# An antibody Fv against a bacterial 4Fe-4S ferredoxin-type domain-containing protein

Target sequence: MEPSEKGKGTWEGVPREEIPWFPHILDDLCDGCEACVKFCSFGVYEYDERTNKVKVANPFNCVVRCSGCAAKCEPKAIVFPPLEILETFRKR

Starting design, numbered sequentially along each chain: VH: EVKLLESGGGLVQPGGSQKLSCAASGFKEKKGVMSWVRQAPGKGLEWIGEISIHQGKLNYTPSLKDKFIISRDNAKNTLYLQMSKVRSEDTALYYCARRHKDENIYWGQGTTLTVSS VL: DIVMTQAAFSNPVTLGTSASISCRSSKSVVDSSGKTYLYWYLQKPGQSPQLLIYQASNRASGVPDRFSSSGSGTDFTLRISRVEAEDVGVYYCAQHLELPITFGGGTKLEIK

In silico complex, binder last:
Amino acid sequence: MEPSEKGKGTWEGVPREEIPWFPHILDDLCDGCEACVKFCSFGVYEYDERTNKVKVANPFNCVVRCSGCAAKCEPKAIVFPPLEILETFRKR
Amino acid sequence: EVKLLESGGGLVQPGGSQKLSCAASGFKEKKGVMSWVRQAPGKGLEWIGEISIHQGKLNYTPSLKDKFIISRDNAKNTLYLQMSKVRSEDTALYYCARRHKDENIYWGQGTTLTVSS
Amino acid sequence: DIVMTQAAFSNPVTLGTSASISCRSSKSVVDSSGKTYLYWYLQKPGQSPQLLIYQASNRASGVPDRFSSSGSGTDFTLRISRVEAEDVGVYYCAQHLELPITFGGGTKLEIK
């Protein structure tokens, strides 16, 4: 899914930017391999060559419930919130 | 084996221009930064600036950015330092350095620029 | 700019004894993740600098275990046990936390 230019869209009727579903990078574990940058087609991540670190540049481009990039991160530097947080936002 | 070889030094008159080169070979990793560092006679090390190899991002010591231009030819694996309006204070041994991650830092042997009238 | 301060000379040492070289930074060189961006380089006579220690405590590849570094925040010490003749040179500390990268003035190790 491409990022929305008119805002982040909605998830089950809730504005996307109100839902804190996005990856968190553990900087001390990240080795700069860029697997997450290459895997994620939504442009969530950016790599900085000078520091050899990845950051979550566009957190709300992440699709709610998506966490496939964590499996691609060999150092296990990517964490997501538990799925249970989404129940608090299903109050359409 | 990795190698960094600087060239293009020599004698330059004050106010003149010079272009230094640093040829890189043997590096398996294609990411990182390449830098210029100089050392005036009998003095310590001064970082001039850097360019990231893949992303091309430039950073300079602020006081030097108006007189030095860093560039890179990716096809030739060669880093450049273009100097303009040189002064006697620019007399130094100019080192090329390459860094990827914190533990992979390599230096060339340096090339000497001498600015005199 | 982060200023790195070193004394220009160490106390002369006898071969086989220990030497210590101090370095102080004008502000902390520790990032938000707790990594310390303090580096040590050796420049032997007539040679280019070579990396000895990265991130405050890690020896670079090929560096003997008689080289070690300690310290925290703003005050750091490079220790050389069992000094050898080949250890002669100028030792630079550097910070890589912020641009511009800055070096100390260098400390010359002298053998008695």

All structures and binding outcomes here are computed predictions, not experimental measurements.

## The heavy-chain loops and their surroundings

The first variant, heavy G32E, is predicted to be harmful. In the parent sequence, this CDR-H1 glycine hydrogen-bonds through its backbone to target E49, whereas the variant has no reliable docked position. Glutamate may crowd the contact and repel the acidic E49.

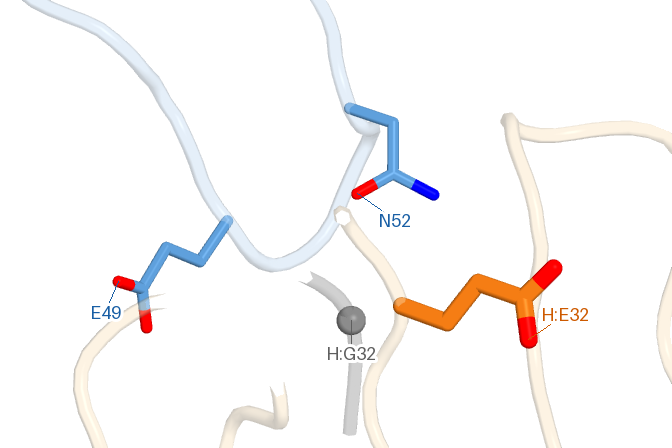
Heavy G32E near target E49 and N52, with the old side chain gray, the new one orange and target residues blue. Throughout, dashed lines are the polar contacts of just the one model drawn; the text counts only contacts that most of the models share.

Heavy K31L+H54K is predicted to bind more weakly. Heavy K31 forms a salt bridge with target E34, hydrogen-bonds to the backbone of target G32 and lies against target Y47 and E49. The backbone of heavy H54, in CDR-H2, bonds to E49. Leucine cannot supply lysine's polar contacts, but with no dependable pose, neither substitution can be singled out.

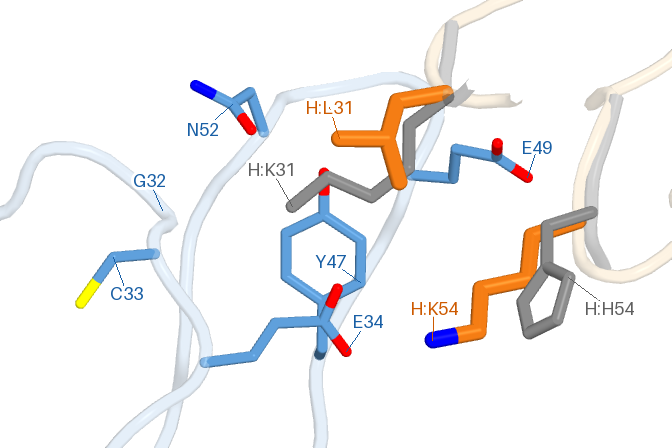
Heavy K31L+H54K, overlaid on the parent pose, with target G32, E34, Y47 and E49.

With heavy Q55F+N59Q, the modelled interface deteriorates. Heavy Q55 hydrogen-bonds to the backbone of target Y47 and E49, while heavy N59 only grazes target R50. Phenylalanine lacks glutamine's hydrogen-bonding amide, a possible reason why the pair cannot be placed with confidence.

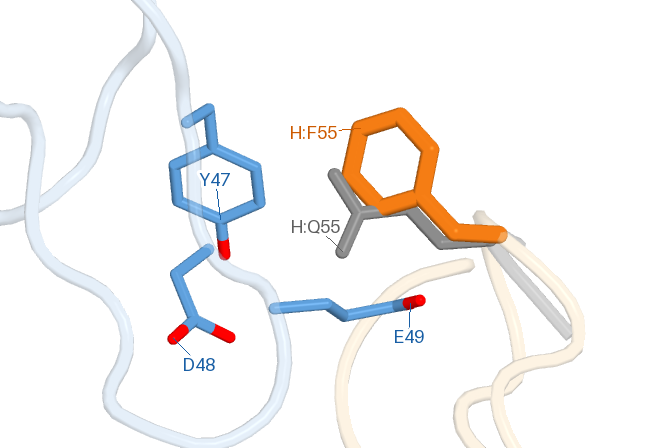
Heavy Q55F, overlaid on the parent pose, with target Y47, D48 and E49.

Heavy S52Y+H100V is inferior by the score. Heavy S52 rests against target E49 and hydrogen-bonds to it; heavy H100, in CDR-H3, only brushes target Y47 and N52. The variant's placement is uncertain. Tyrosine may be too large for serine's space, though valine could also contribute.

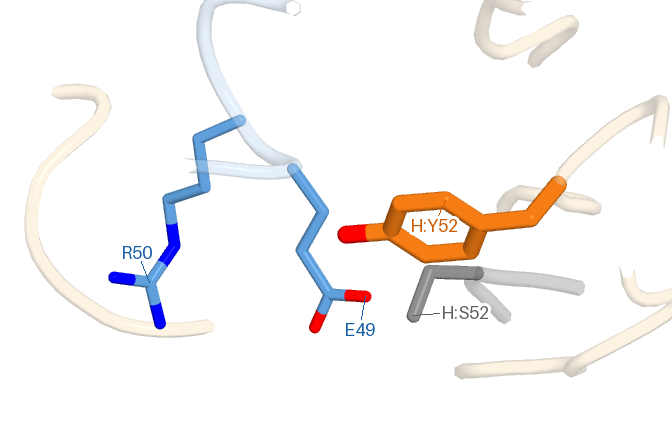
Heavy S52Y beside target E49 and R50.

Heavy H54F+light S33E is predicted to be harmful, and its docking is unreliable. Phenylalanine could in principle keep the backbone bond from heavy position 54 to target E49. Light S33, in CDR-L1, sits at the edge of target D27, so a glutamate there might be repelled. The two effects cannot be separated.

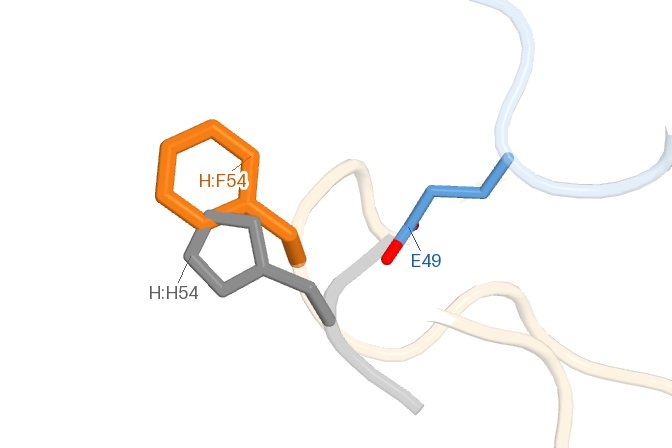
Heavy H54F beside target E49.

The modelled interface deteriorates with heavy S52N+K101N. The pair replaces the serine that bonds to target E49 and a CDR-H3 lysine in marginal contact with target D31 and N52. No convincing pose emerges, which leaves the cause open.

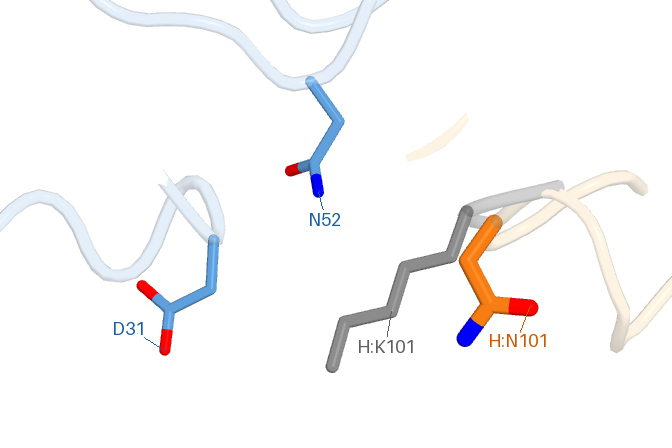
Heavy K101N, overlaid on the parent pose, with target D31 and N52.

Heavy G32Y is predicted to bind more weakly. As with glutamate, a well-defined complex gives way to an uncertain one. Since acidic and neutral side chains both fare poorly, the backbone bond to target E49 probably depends on glycine's small size or flexibility.

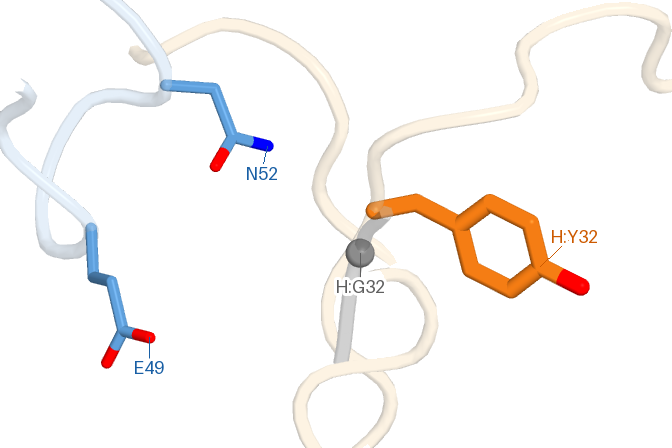
Heavy G32Y near target E49 and N52.

## The light-chain rim

Light Y37G is predicted to be harmless, scoring about level with the parent sequence. Neither residue at this CDR-L1 position keeps a consistent contact with the target, so the ring appears dispensable here. The substitution is not carried forward.

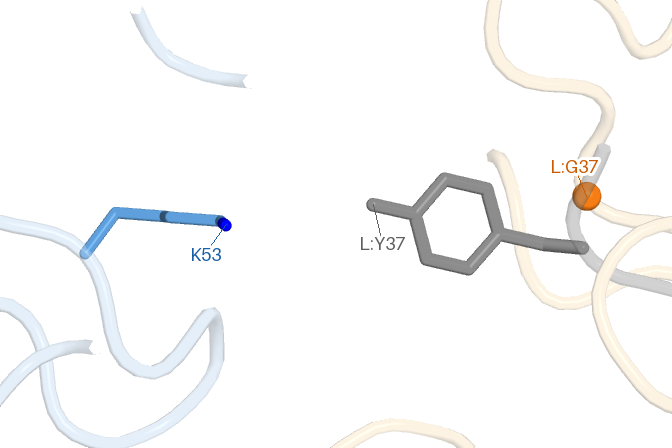
Light Y37G with target K53.

## CDR-H2 and CDR-H3 at target E49 and R50

With heavy S52T, the modelled interface improves. Threonine loses serine's hydrogen bond to target E49 but packs against both E49 and R50, and heavy K31 gains a hydrogen bond to target Y47. The extra methyl group may fill space without crowding it. This variant becomes the parent sequence.

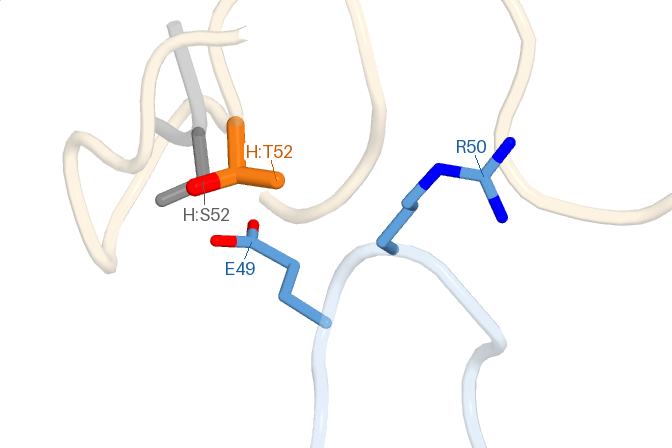
Heavy S52T beside target E49 and R50.

Heavy H54Y+R99Q is predicted to bind more tightly. Heavy Y54 keeps the backbone bond to target E49. Heavy R99 hydrogen-bonds to the backbone of target R50 but brings two positive charges together; neutral Q99 simply packs against R50. Relief of that repulsion is a plausible benefit, although neither substitution is tested alone.

The pose also shifts. Heavy K31 loses its bonds to target G32, E34 and Y47, while heavy K101 gains a backbone-to-backbone hydrogen bond with target R50. Light S32 now meets target F22, and heavy D102 comes near the like-charged target D27. Both substitutions are carried forward.

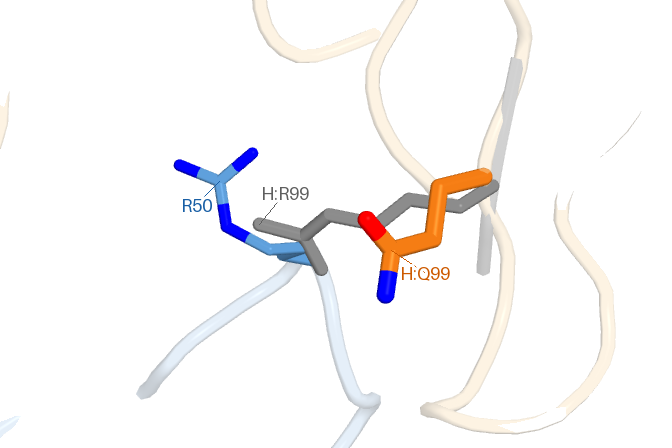
Heavy R99Q beside target R50, with the previous binder overlaid on the new pose.

Heavy I53T is far inferior by the score. Isoleucine's backbone hydrogen-bonds to target E49, but threonine hardly reaches that residue. The larger hydrophobic side chain may hold CDR-H2 in the shape this bond requires.

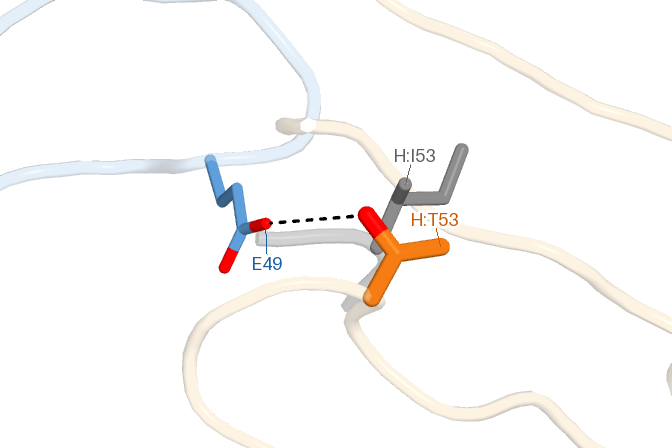
Heavy I53T beside target E49.

Heavy D102A is predicted to be very harmful. Alanine removes the apparent repulsion with target D27, yet makes only faint contact with target R50 and T51. Meanwhile, light S33 loses its packing and hydrogen bond with target I25, and light Q55, in CDR-L2, loses its bond to D27. The aspartate may help position the neighboring light-chain loops.

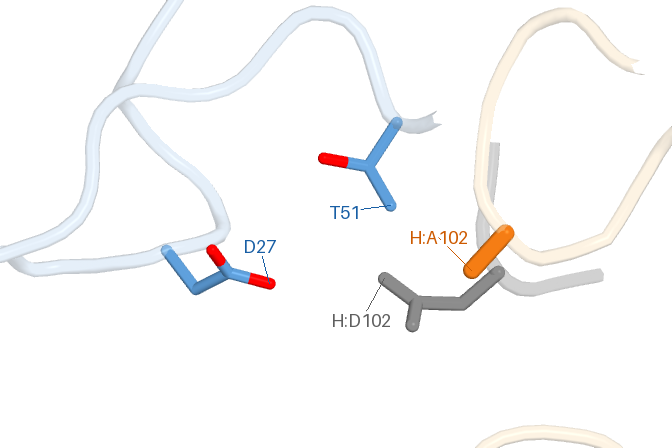
Heavy D102A near target D27 and T51.

The modelled interface deteriorates sharply with heavy T52N+I53E. Heavy N52 still packs against target E49 and heavy E53 keeps the backbone bond, so the contacts do not explain the drop. Added negative charge near E49 or loss of isoleucine's support could contribute, as could the asparagine.

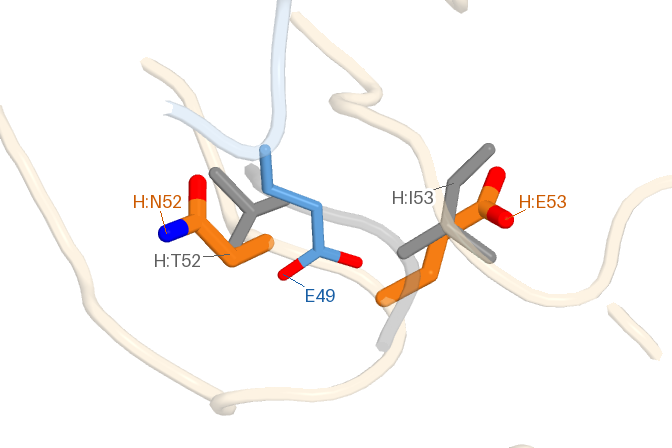
Heavy T52N+I53E beside target E49.

Heavy K101S is predicted to be helpful. Serine retains the backbone-to-backbone bond with target R50, while heavy H100 loses its packing against target N52. No new contact accounts for the gain, but removing a long, positive side chain near R50 may be favorable. The substitution joins the parent sequence.

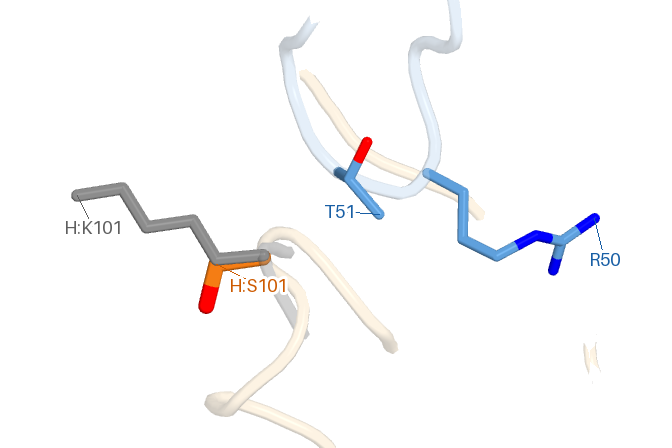
Heavy K101S beside target R50 and T51.

## The light-chain loops and neighboring CDR-H3

Light S33N is predicted to bind much more weakly. Like serine, asparagine lies against target H24 and I25 and hydrogen-bonds to the I25 backbone. However, the bond between light Q55 and target D27 disappears, suggesting that the larger side chain disturbs the surrounding fit.

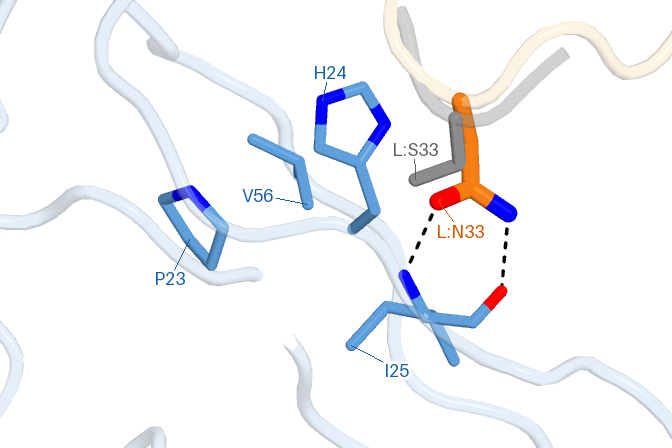
Light S33N with target P23, H24, I25 and V56.

Light S33N+I101L is far inferior by the score. Leucine, in CDR-L3, packs against target R50, which isoleucine only skims. Light N33 again keeps its own contacts, but this time light S32 loses its backbone bond to target H24. The added packing evidently does not offset the cost of asparagine.

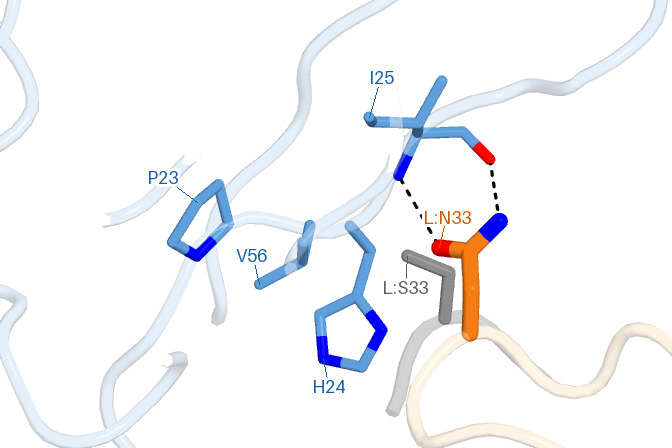
Light S33N from the paired variant, with target P23, H24, I25 and V56.

Heavy T52S+D102A is predicted to be harmful. Serine restores the hydrogen bond to target E49, but alanine gives up most of aspartate's packing on target T51, and light Q55 again loses target D27. That repeated loss supports an indirect role for heavy D102, though the reversal of the earlier S52T gain may also matter.

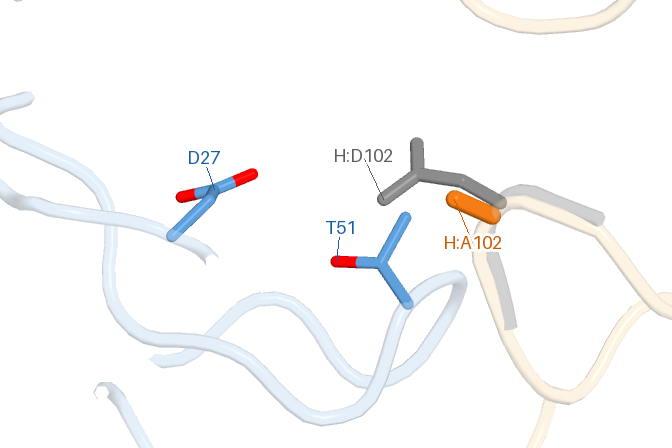
Heavy D102A from the paired variant, near target D27 and T51.

Heavy H100W leaves the modelled interface about as good as before. Histidine makes glancing contact with target R50, T51 and N52, and tryptophan only with the first two. The larger ring seems to find no useful surface and is not kept.

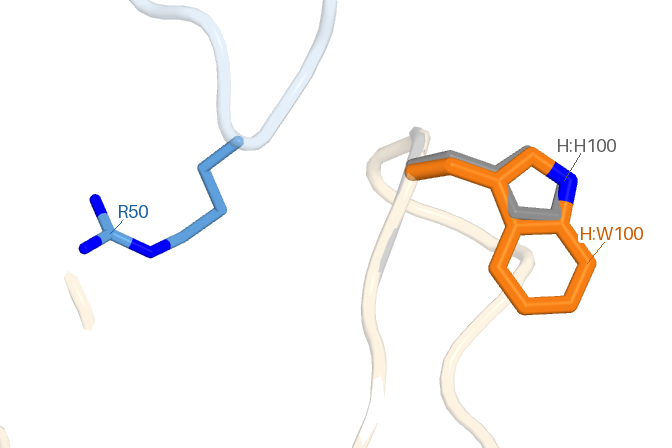
Heavy H100W near target R50.

## What the target wants from a binder

The best design carries heavy S52T+H54Y+R99Q+K101S. It is far superior to the starting design by the score, and its predicted interface is moderately confident.

Final design: VH: EVKLLESGGGLVQPGGSQKLSCAASGFKEKKGVMSWVRQAPGKGLEWIGEITIYQGKLNYTPSLKDKFIISRDNAKNTLYLQMSKVRSEDTALYYCARQHSDENIYWGQGTTLTVSS VL: DIVMTQAAFSNPVTLGTSASISCRSSKSVVDSSGKTYLYWYLQKPGQSPQLLIYQASNRASGVPDRFSSSGSGTDFTLRISRVEAEDVGVYYCAQHLELPITFGGGTKLEIK

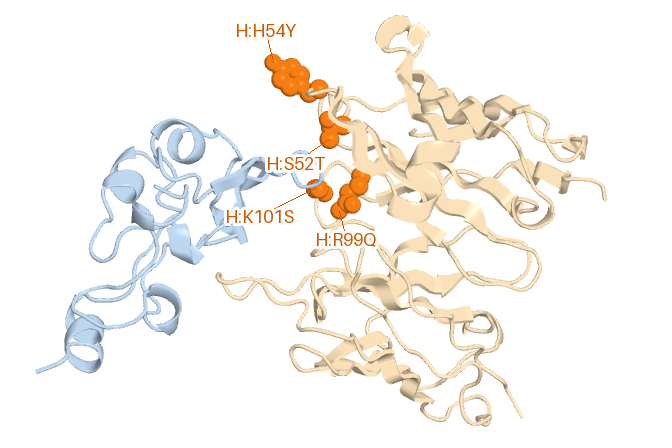
The whole final complex, with the target pale blue, the binder pale orange and side chains that differ from the start shown as orange spheres.

The predictions favor a binder built around target E49 and R50. E49 takes hydrogen bonds from the backbones of heavy G32, I53, Y54 and Q55, with packing from heavy K31 and T52. Glycine is preferred at heavy 32, compact threonine at 52 and hydrophobic isoleucine at 53. Target R50 forms a salt bridge with heavy E50, packs against heavy V33 and Q99, and bonds to the backbone of heavy S101. Neutral residues at heavy 99 and 101 appear to suit it, although only the latter is tested alone.

The light chain holds a second patch. Light S32 contacts target F22, H24 and P59, while light S33 fits against H24 and I25, where small serine is favored over asparagine. Target D27 takes a salt bridge from light K35 and a hydrogen bond from light Q55.

The predictions argue against large side chains at heavy 32, polar replacements for heavy I53, enlarging light S33 and trimming heavy D102 to alanine, despite its apparent charge conflict. Light 37 and heavy 100 each tolerate a substantial change in size, with no predicted gain.